# An antibody Fv against an FMN-dependent dehydrogenase

The starting design is an antibody Fv modelled against an FMN-dependent dehydrogenase from Actinomycetes, possibly one domain of it. All structures and binding effects here are computed predictions, not experimental findings.

Target: MPSYRTVMTITTVVPGRRPEEVEHRARSVAHLEAWDIAIVSAQPRVTARFTASDEEEARAIHERILRAVTEVADVPRSRLAAVIGGRSRYLTPWASRDS

Starting design: VH: EVQLVQSGAEVKKPGSSVKVSCKASGGTNSIPQLSWVRQAPGQGLEWMGGIVPVFDYINYAQKFQGRVTITADESTSTAYMELSSLRSEDTAVYYCARLFFPDEPTFSWGQGTLVTVSS VL: NFMLTQPHSVSESPGKTVTISCTRSSGDIGPLDVYWYQQRPGSAPTTVIYRNTNRPSGVPDRFSGSIDSSSNSASLTISGLKTEDEADYYCQSFDDDTSTWVFGGGTKLTVL

Computed backbone of the complex, before any changes:
């Protein structure tokens, strides 16, 4: 099955929550192949990798991950990418938090 | 928007330590990614280190490694910077600041804390 | 590790245009996001440019930022200079290799 990435900037956890809950919440709504954390250009970035049969399913999974993560953390920016030949091809522009 | 309020000015003797606080308010009430920056009298801005609480990540500028400790207390939304083995050249205004931008800037610099180290 | 080098001072007359340079010592400036801060005497710094060319809300459009790969530098340009623009200006970027912030040495702008 094709591989996709939900890329998120995550800044803070919701008061009373712990950092480890962020990954747990995402994994509760999607089967993730990877959860990578990095500081990239000063931004705290998470990449959640998953498989889906097509782009429509990938967008649905992406939205589930984003909703679940935003319940426990602040996510000002997010983006969906397809993985083609080991490279990311972005399917969406960077999305800002819409509250 | 995040607002950063720092503890008051301090006068210290050489060889002692100072701990400056930075309380974050507004926004989500969690402590954001913060940096500590100092400015000696008549000098430029110097990054000392920073903390990313969501990942339990702390990094220090090499110059301060071993003398600086940065911590955060999520229960009080307060970050701290402690500088040990103070010398006269550590006399400076110390700022906490939010230095990264995911989108539109929500810049916050604390008001600064003057630390004077005098013999 | 890299450094950001700025001129110590620049001066120009009201109504004129000034450009403050910020040169990267090693590695290419192109991949960097460059930030510019204004600091008036006795005050904390404020941001006038973020991510190379963007202005925060409330910053006049006479402030602009640019990148020049050929000189390996960033620039802050202030047109229509006003006496209120007299301040110290700092460039800054993030070093991904060390996960540290790097400030330029600062430039004193005098409006004569």

HC and LC mark the binder's heavy and light chains, each numbered sequentially; residues without either prefix belong to the target.

The Fv sits mainly on the target's strands. In CDR-H2, HC V54 lies along I10 to V13, HC F55 covers I37, P44 and V46, and HC Y57 rests on I39. CDR-L3 meets the loop at S41 and A42, while HC D103 in CDR-H3 forms a salt bridge with R77. This design is the first reference, meaning the best so far, on which edits are made.

## CDR-H3 and CDR-L3

The HC F101L + LC S99A design is predicted to perform better than the reference. HC F101 only grazes Q43, whereas the leucine rests on P76, and LC A99 reaches I39 where serine has no steady partner. The pose shifts, adding contacts with T11, A42 and Q43 but losing the salt bridge. Added nonpolar packing may explain the gain. Both edits carry forward into the new reference.

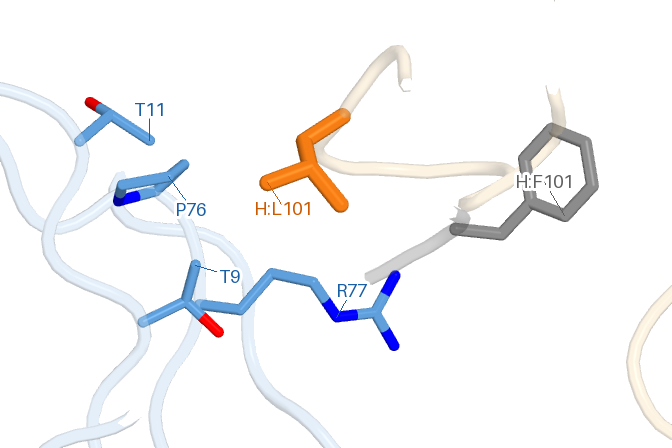
HC F101L near T9, P76 and R77, with the old side chain gray, the new one orange and target residues blue. Each close-up shows one of several predicted models, with close polar atoms joined by dashes; a bond that most other predictions lack is treated as absent in the text.

Under HC P102N + HC P105G, predicted affinity drops sharply. In the reference, HC P102 touches P76 and S96 and hydrogen-bonds through its backbone to R77, while HC P105 skims Q43 and R77. The variant cannot be placed reliably; losing two prolines together may leave the loop too flexible.

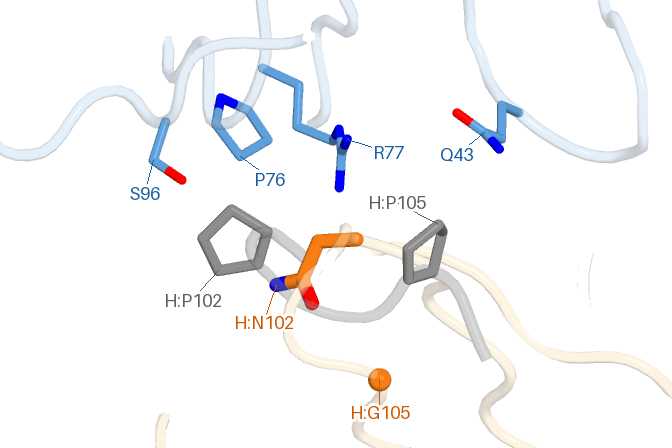
HC P102N + HC P105G overlaid on the reference pose, near Q43, P76 and R77.

## CDR-H2 and the light-chain contacts

The modelled affinity of HC Y57W + LC F94L comes out far behind the reference. The original rings cover I39 and the S41–A42 loop, respectively. One grows and the other becomes a branched aliphatic group, which may spoil the fit, though no dependable structure shows how.

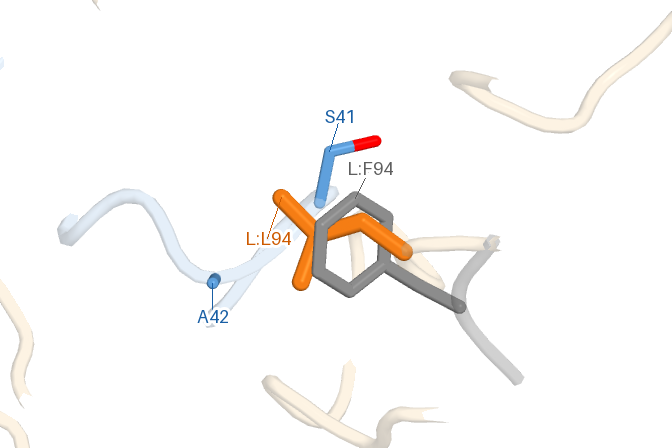
LC F94L overlaid on the reference pose, beside S41 and A42.

With HC F55I + LC R51E, the computed interaction is greatly weakened, and the pose is uncertain. Replacing LC R51 should relieve repulsion from nearby R77, but removing the HC F55 ring from I37, P44 and V46 plausibly costs more.

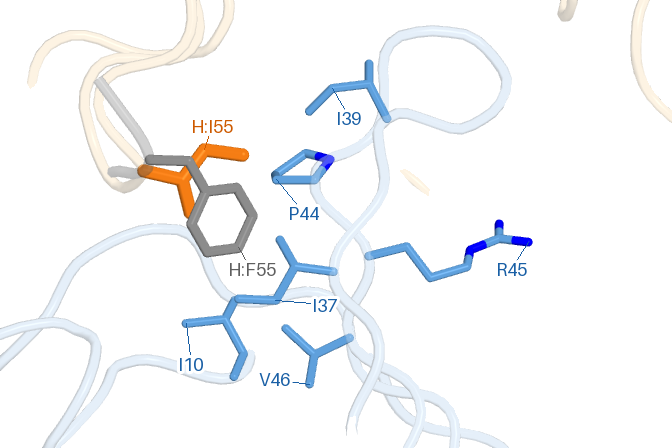
HC F55I overlaid on the reference pose, among I37, P44 and V46.

Once HC P102M + LC F94W is introduced, the Fv is predicted to bind much more weakly. Flexible methionine replaces the proline against P76, and a larger ring must fit beside S41 and A42. With no trustworthy pose, either could be responsible.

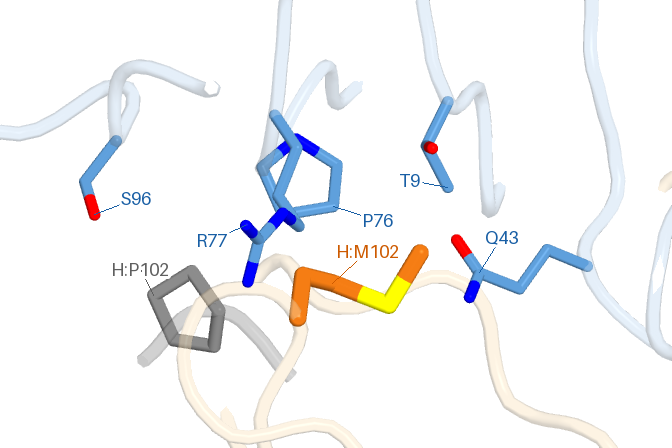
HC P102M overlaid on the reference pose, near P76, R77 and S96.

Predicted target engagement is greatly reduced by HC V54W + LC D33Y. Compact HC V54 fits along I10 to T12, and LC D33 hydrogen-bonds to S41. Large aromatics may crowd these sites or sacrifice that bond, but their placement is unresolved.

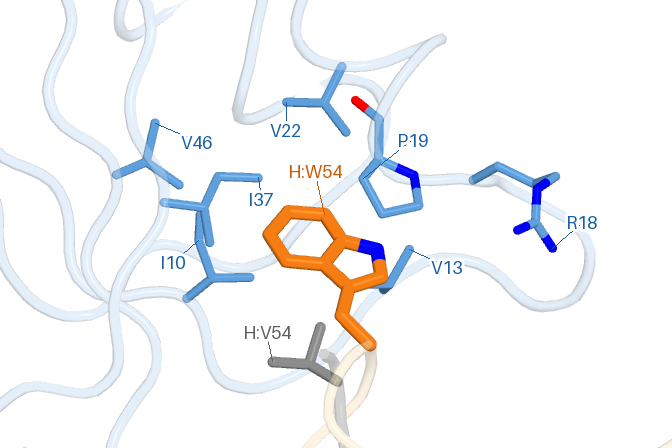
HC V54W with I10, V13, P19 and I37.

HC V54Y + HC F55V is expected to perform worse than the reference. Tyrosine keeps the valine's partners, adds V13 and P44, and hydrogen-bonds to the T11 backbone. HC V55 gains I10 but loses V46, and the pose shifts, pulling CDR-H1 off T11 and A42. New contacts apparently need not repay those they displace.

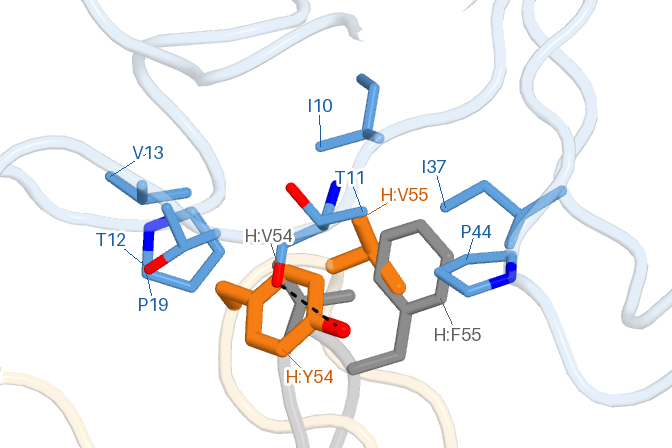
HC V54Y + HC F55V with I10 to V13, I37 and P44.

## The heavy-chain loops around T11, A42 and P76

Under HC L101F + HC P102I, computed affinity moves downward. The restored phenylalanine finds no steady partner, giving up the leucine's contact with P76. Isoleucine reaches T9, T11 and P76 but lacks the proline's backbone bond to R77. Either loss could matter.

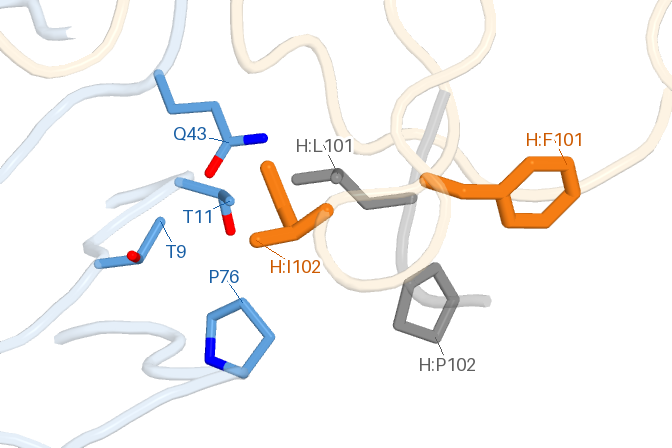
HC L101F + HC P102I near T9, T11 and P76.

HC Y57A + HC L101T falls far behind the reference in predicted affinity and yields no reliable pose. Both edits shrink side chains, probably withdrawing useful nonpolar surface from I39 and P76.

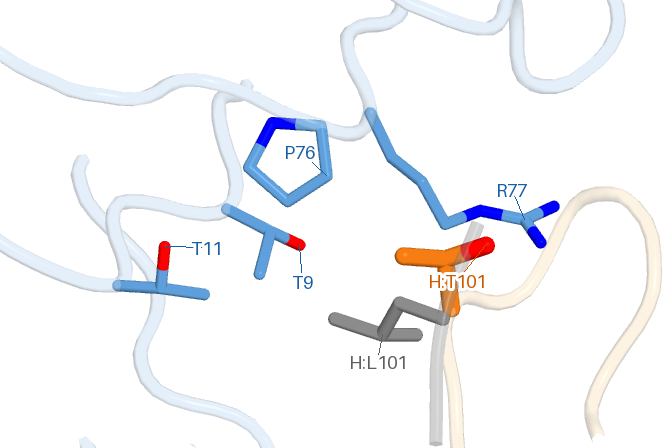
HC L101T overlaid on the reference pose, near T9, T11 and P76.

In the HC P32V + HC L99W design, the modelled interaction is weakened. Valine keeps T11 and adds P44, while tryptophan, despite its bulk, meets only Q43, as leucine does. The backbone bond from HC P102 to R77 disappears, but the contacts offer no firm explanation.

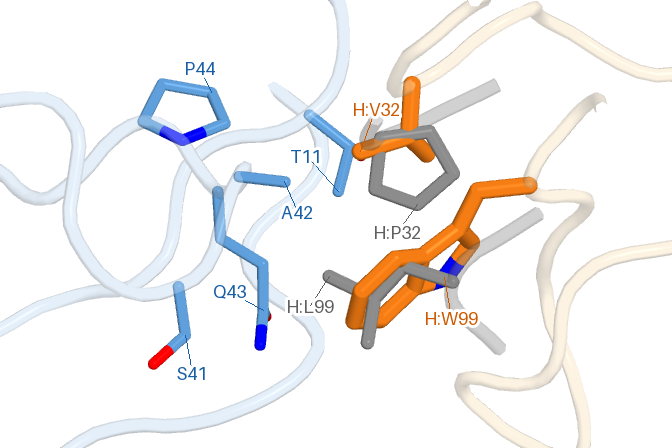
HC P32V + HC L99W with T11, Q43 and P44.

With HC Q33S + HC P102N, the Fv becomes a tighter binder in the prediction. Where glutamine simply leans on A42, the shorter serine hydrogen-bonds to its backbone. HC N102 loses the proline's contacts, HC V54 gains P44, and LC R51 no longer sits near the like-charged R77. The new bond is a plausible cause, though neither edit is isolated. Both carry forward into the new reference. HC P102N fares very differently beside HC P105G, so an edit's company matters.

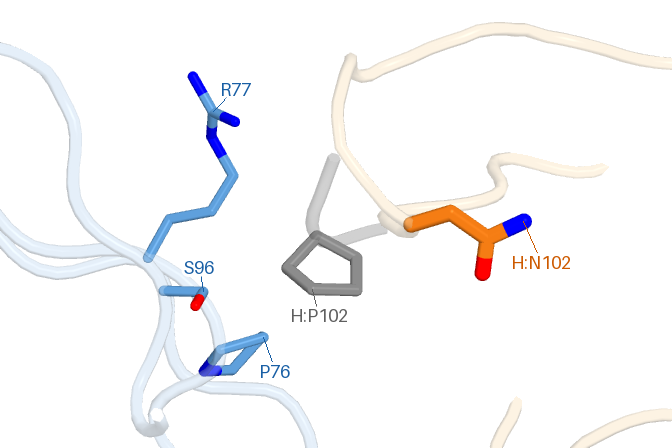
HC P102N near P76, R77 and S96.

## CDR-H1 and CDR-H2 along the strands

Computed engagement falls steeply with HC S30T + HC P32Y. Threonine, like serine, only brushes the target, and tyrosine loses the proline's contact with T11. CDR-H2 also gives up packing at I10, I39 and P44, suggesting that changes in CDR-H1 unsettle its neighbour.

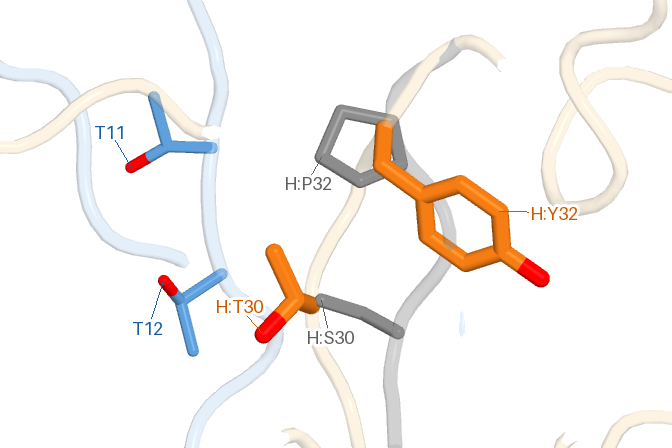
HC S30T + HC P32Y beside T11 and T12.

HC S33W + HC V52W is predicted to perform far worse than the reference. HC W52 spreads over the hydrophobic patch and bonds to the I10 backbone, while HC W33 trades the A42 hydrogen bond for contact with I39. HC V54 loses I10 and P44, and HC F55 leaves I39, so the added bulk seems to displace existing packing.

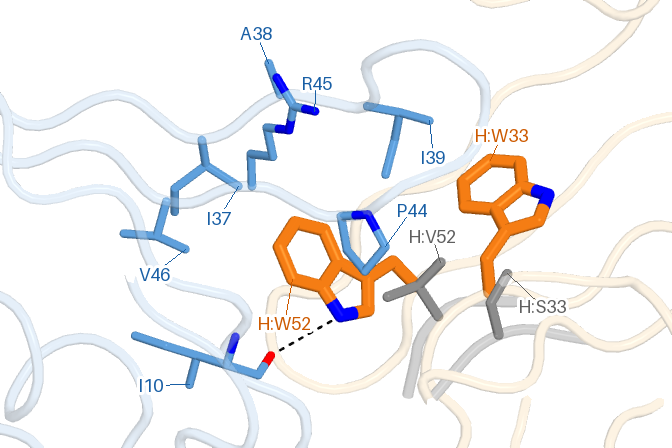
HC S33W + HC V52W with I10, I37, I39 and P44.

Under HC F55P + HC D103Y, expected affinity drops sharply, leaving no credible pose. Proline removes the ring covering I37, I39, P44 and V46 and may distort CDR-H2. HC D103 bonds to R77 through its backbone, so the tyrosine's effect is harder to infer.

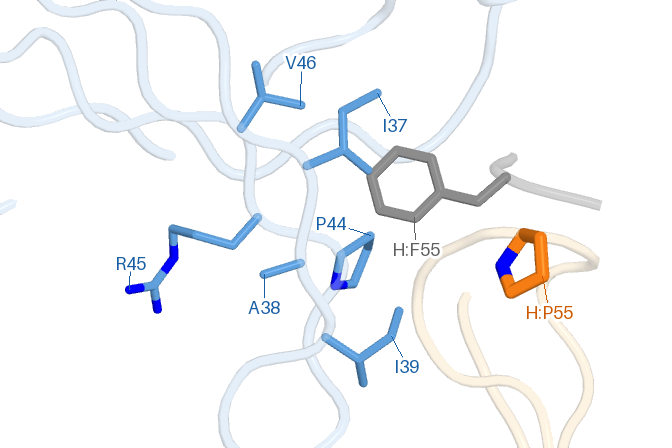
HC F55P overlaid on the reference pose, among I37, I39, P44 and V46.

## Around the S41–A42 loop

The computed affinity of HC S33A + HC F107I comes out far behind the reference. Alanine lacks the hydroxyl to bond with A42, and isoleucine loses the phenylalanine's contact with that same residue. Together they suggest that holding A42 matters.

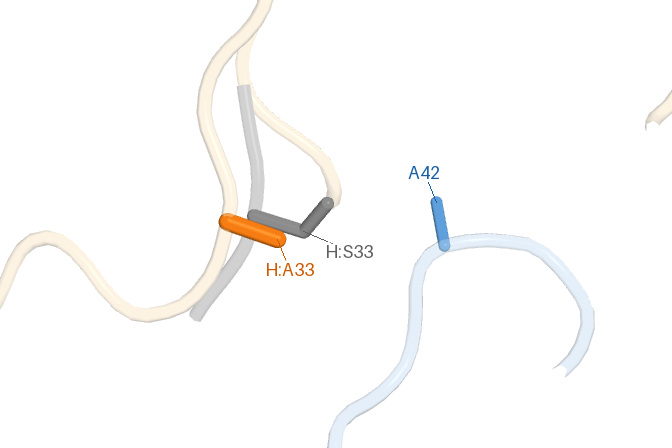
HC S33A beside A42.

In the HC L101R + LC F94Y design, the predicted interaction is much weakened. Arginine puts a charge where leucine now rests on T9, and tyrosine adds a hydroxyl beside S41 and A42. Burying either polar group could be costly, but there is no reliable pose to confirm it.

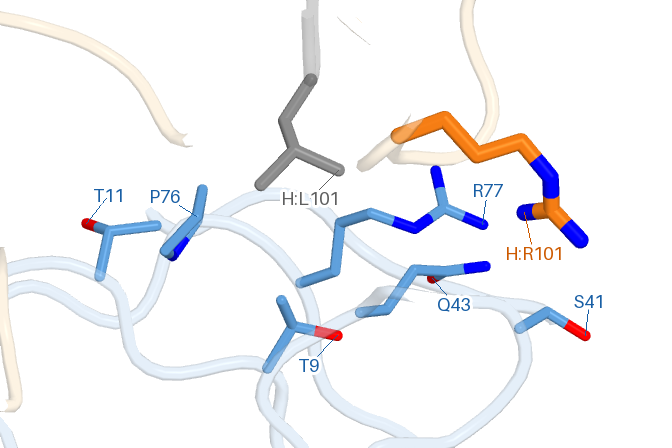
HC L101R overlaid on the reference pose, near T9, Q43 and R77.

## The whole interface

The best design carries HC Q33S + HC F101L + HC P102N + LC S99A. It is predicted to bind far better than the start, with moderate confidence in its modelled interface.

Final design: VH: EVQLVQSGAEVKKPGSSVKVSCKASGGTNSIPSLSWVRQAPGQGLEWMGGIVPVFDYINYAQKFQGRVTITADESTSTAYMELSSLRSEDTAVYYCARLFLNDEPTFSWGQGTLVTVSS VL: NFMLTQPHSVSESPGKTVTISCTRSSGDIGPLDVYWYQQRPGSAPTTVIYRNTNRPSGVPDRFSGSIDSSSNSASLTISGLKTEDEADYYCQSFDDDTATWVFGGGTKLTVL

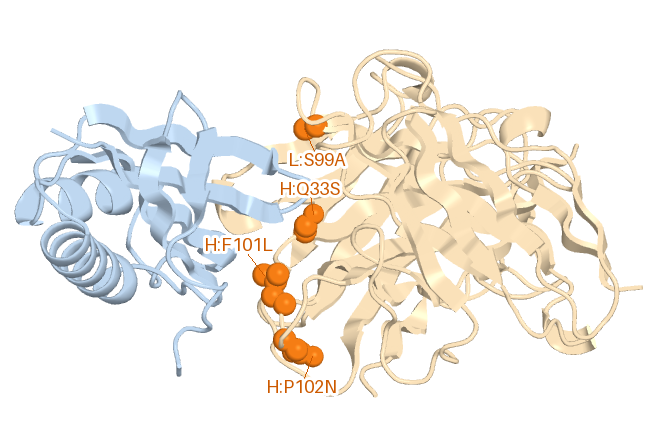
The final complex, with the target pale blue, the binder pale orange and side chains differing from the start as orange spheres.

The predictions favor nonpolar cover for the target's strands: compact valines at HC 52 and HC 54, aromatic HC F55 and HC Y57 over the patch around I39, and small LC A99 beside them. HC P32 and HC L101 extend that cover to T11 and T9. At the S41–A42 loop, they favor short hydrogen-bonding side chains, HC S33, LC D33 and LC D96, flanked by LC F94 and HC F107. The salt bridge to R77 appears dispensable.

Because the edits come in pairs, these preferences remain inferences. The predictions discourage bulky aromatics at the compact CDR-H1 and CDR-H2 positions, replacing the rings at HC 55, HC 57 or LC 94, and removing both CDR-H3 prolines together.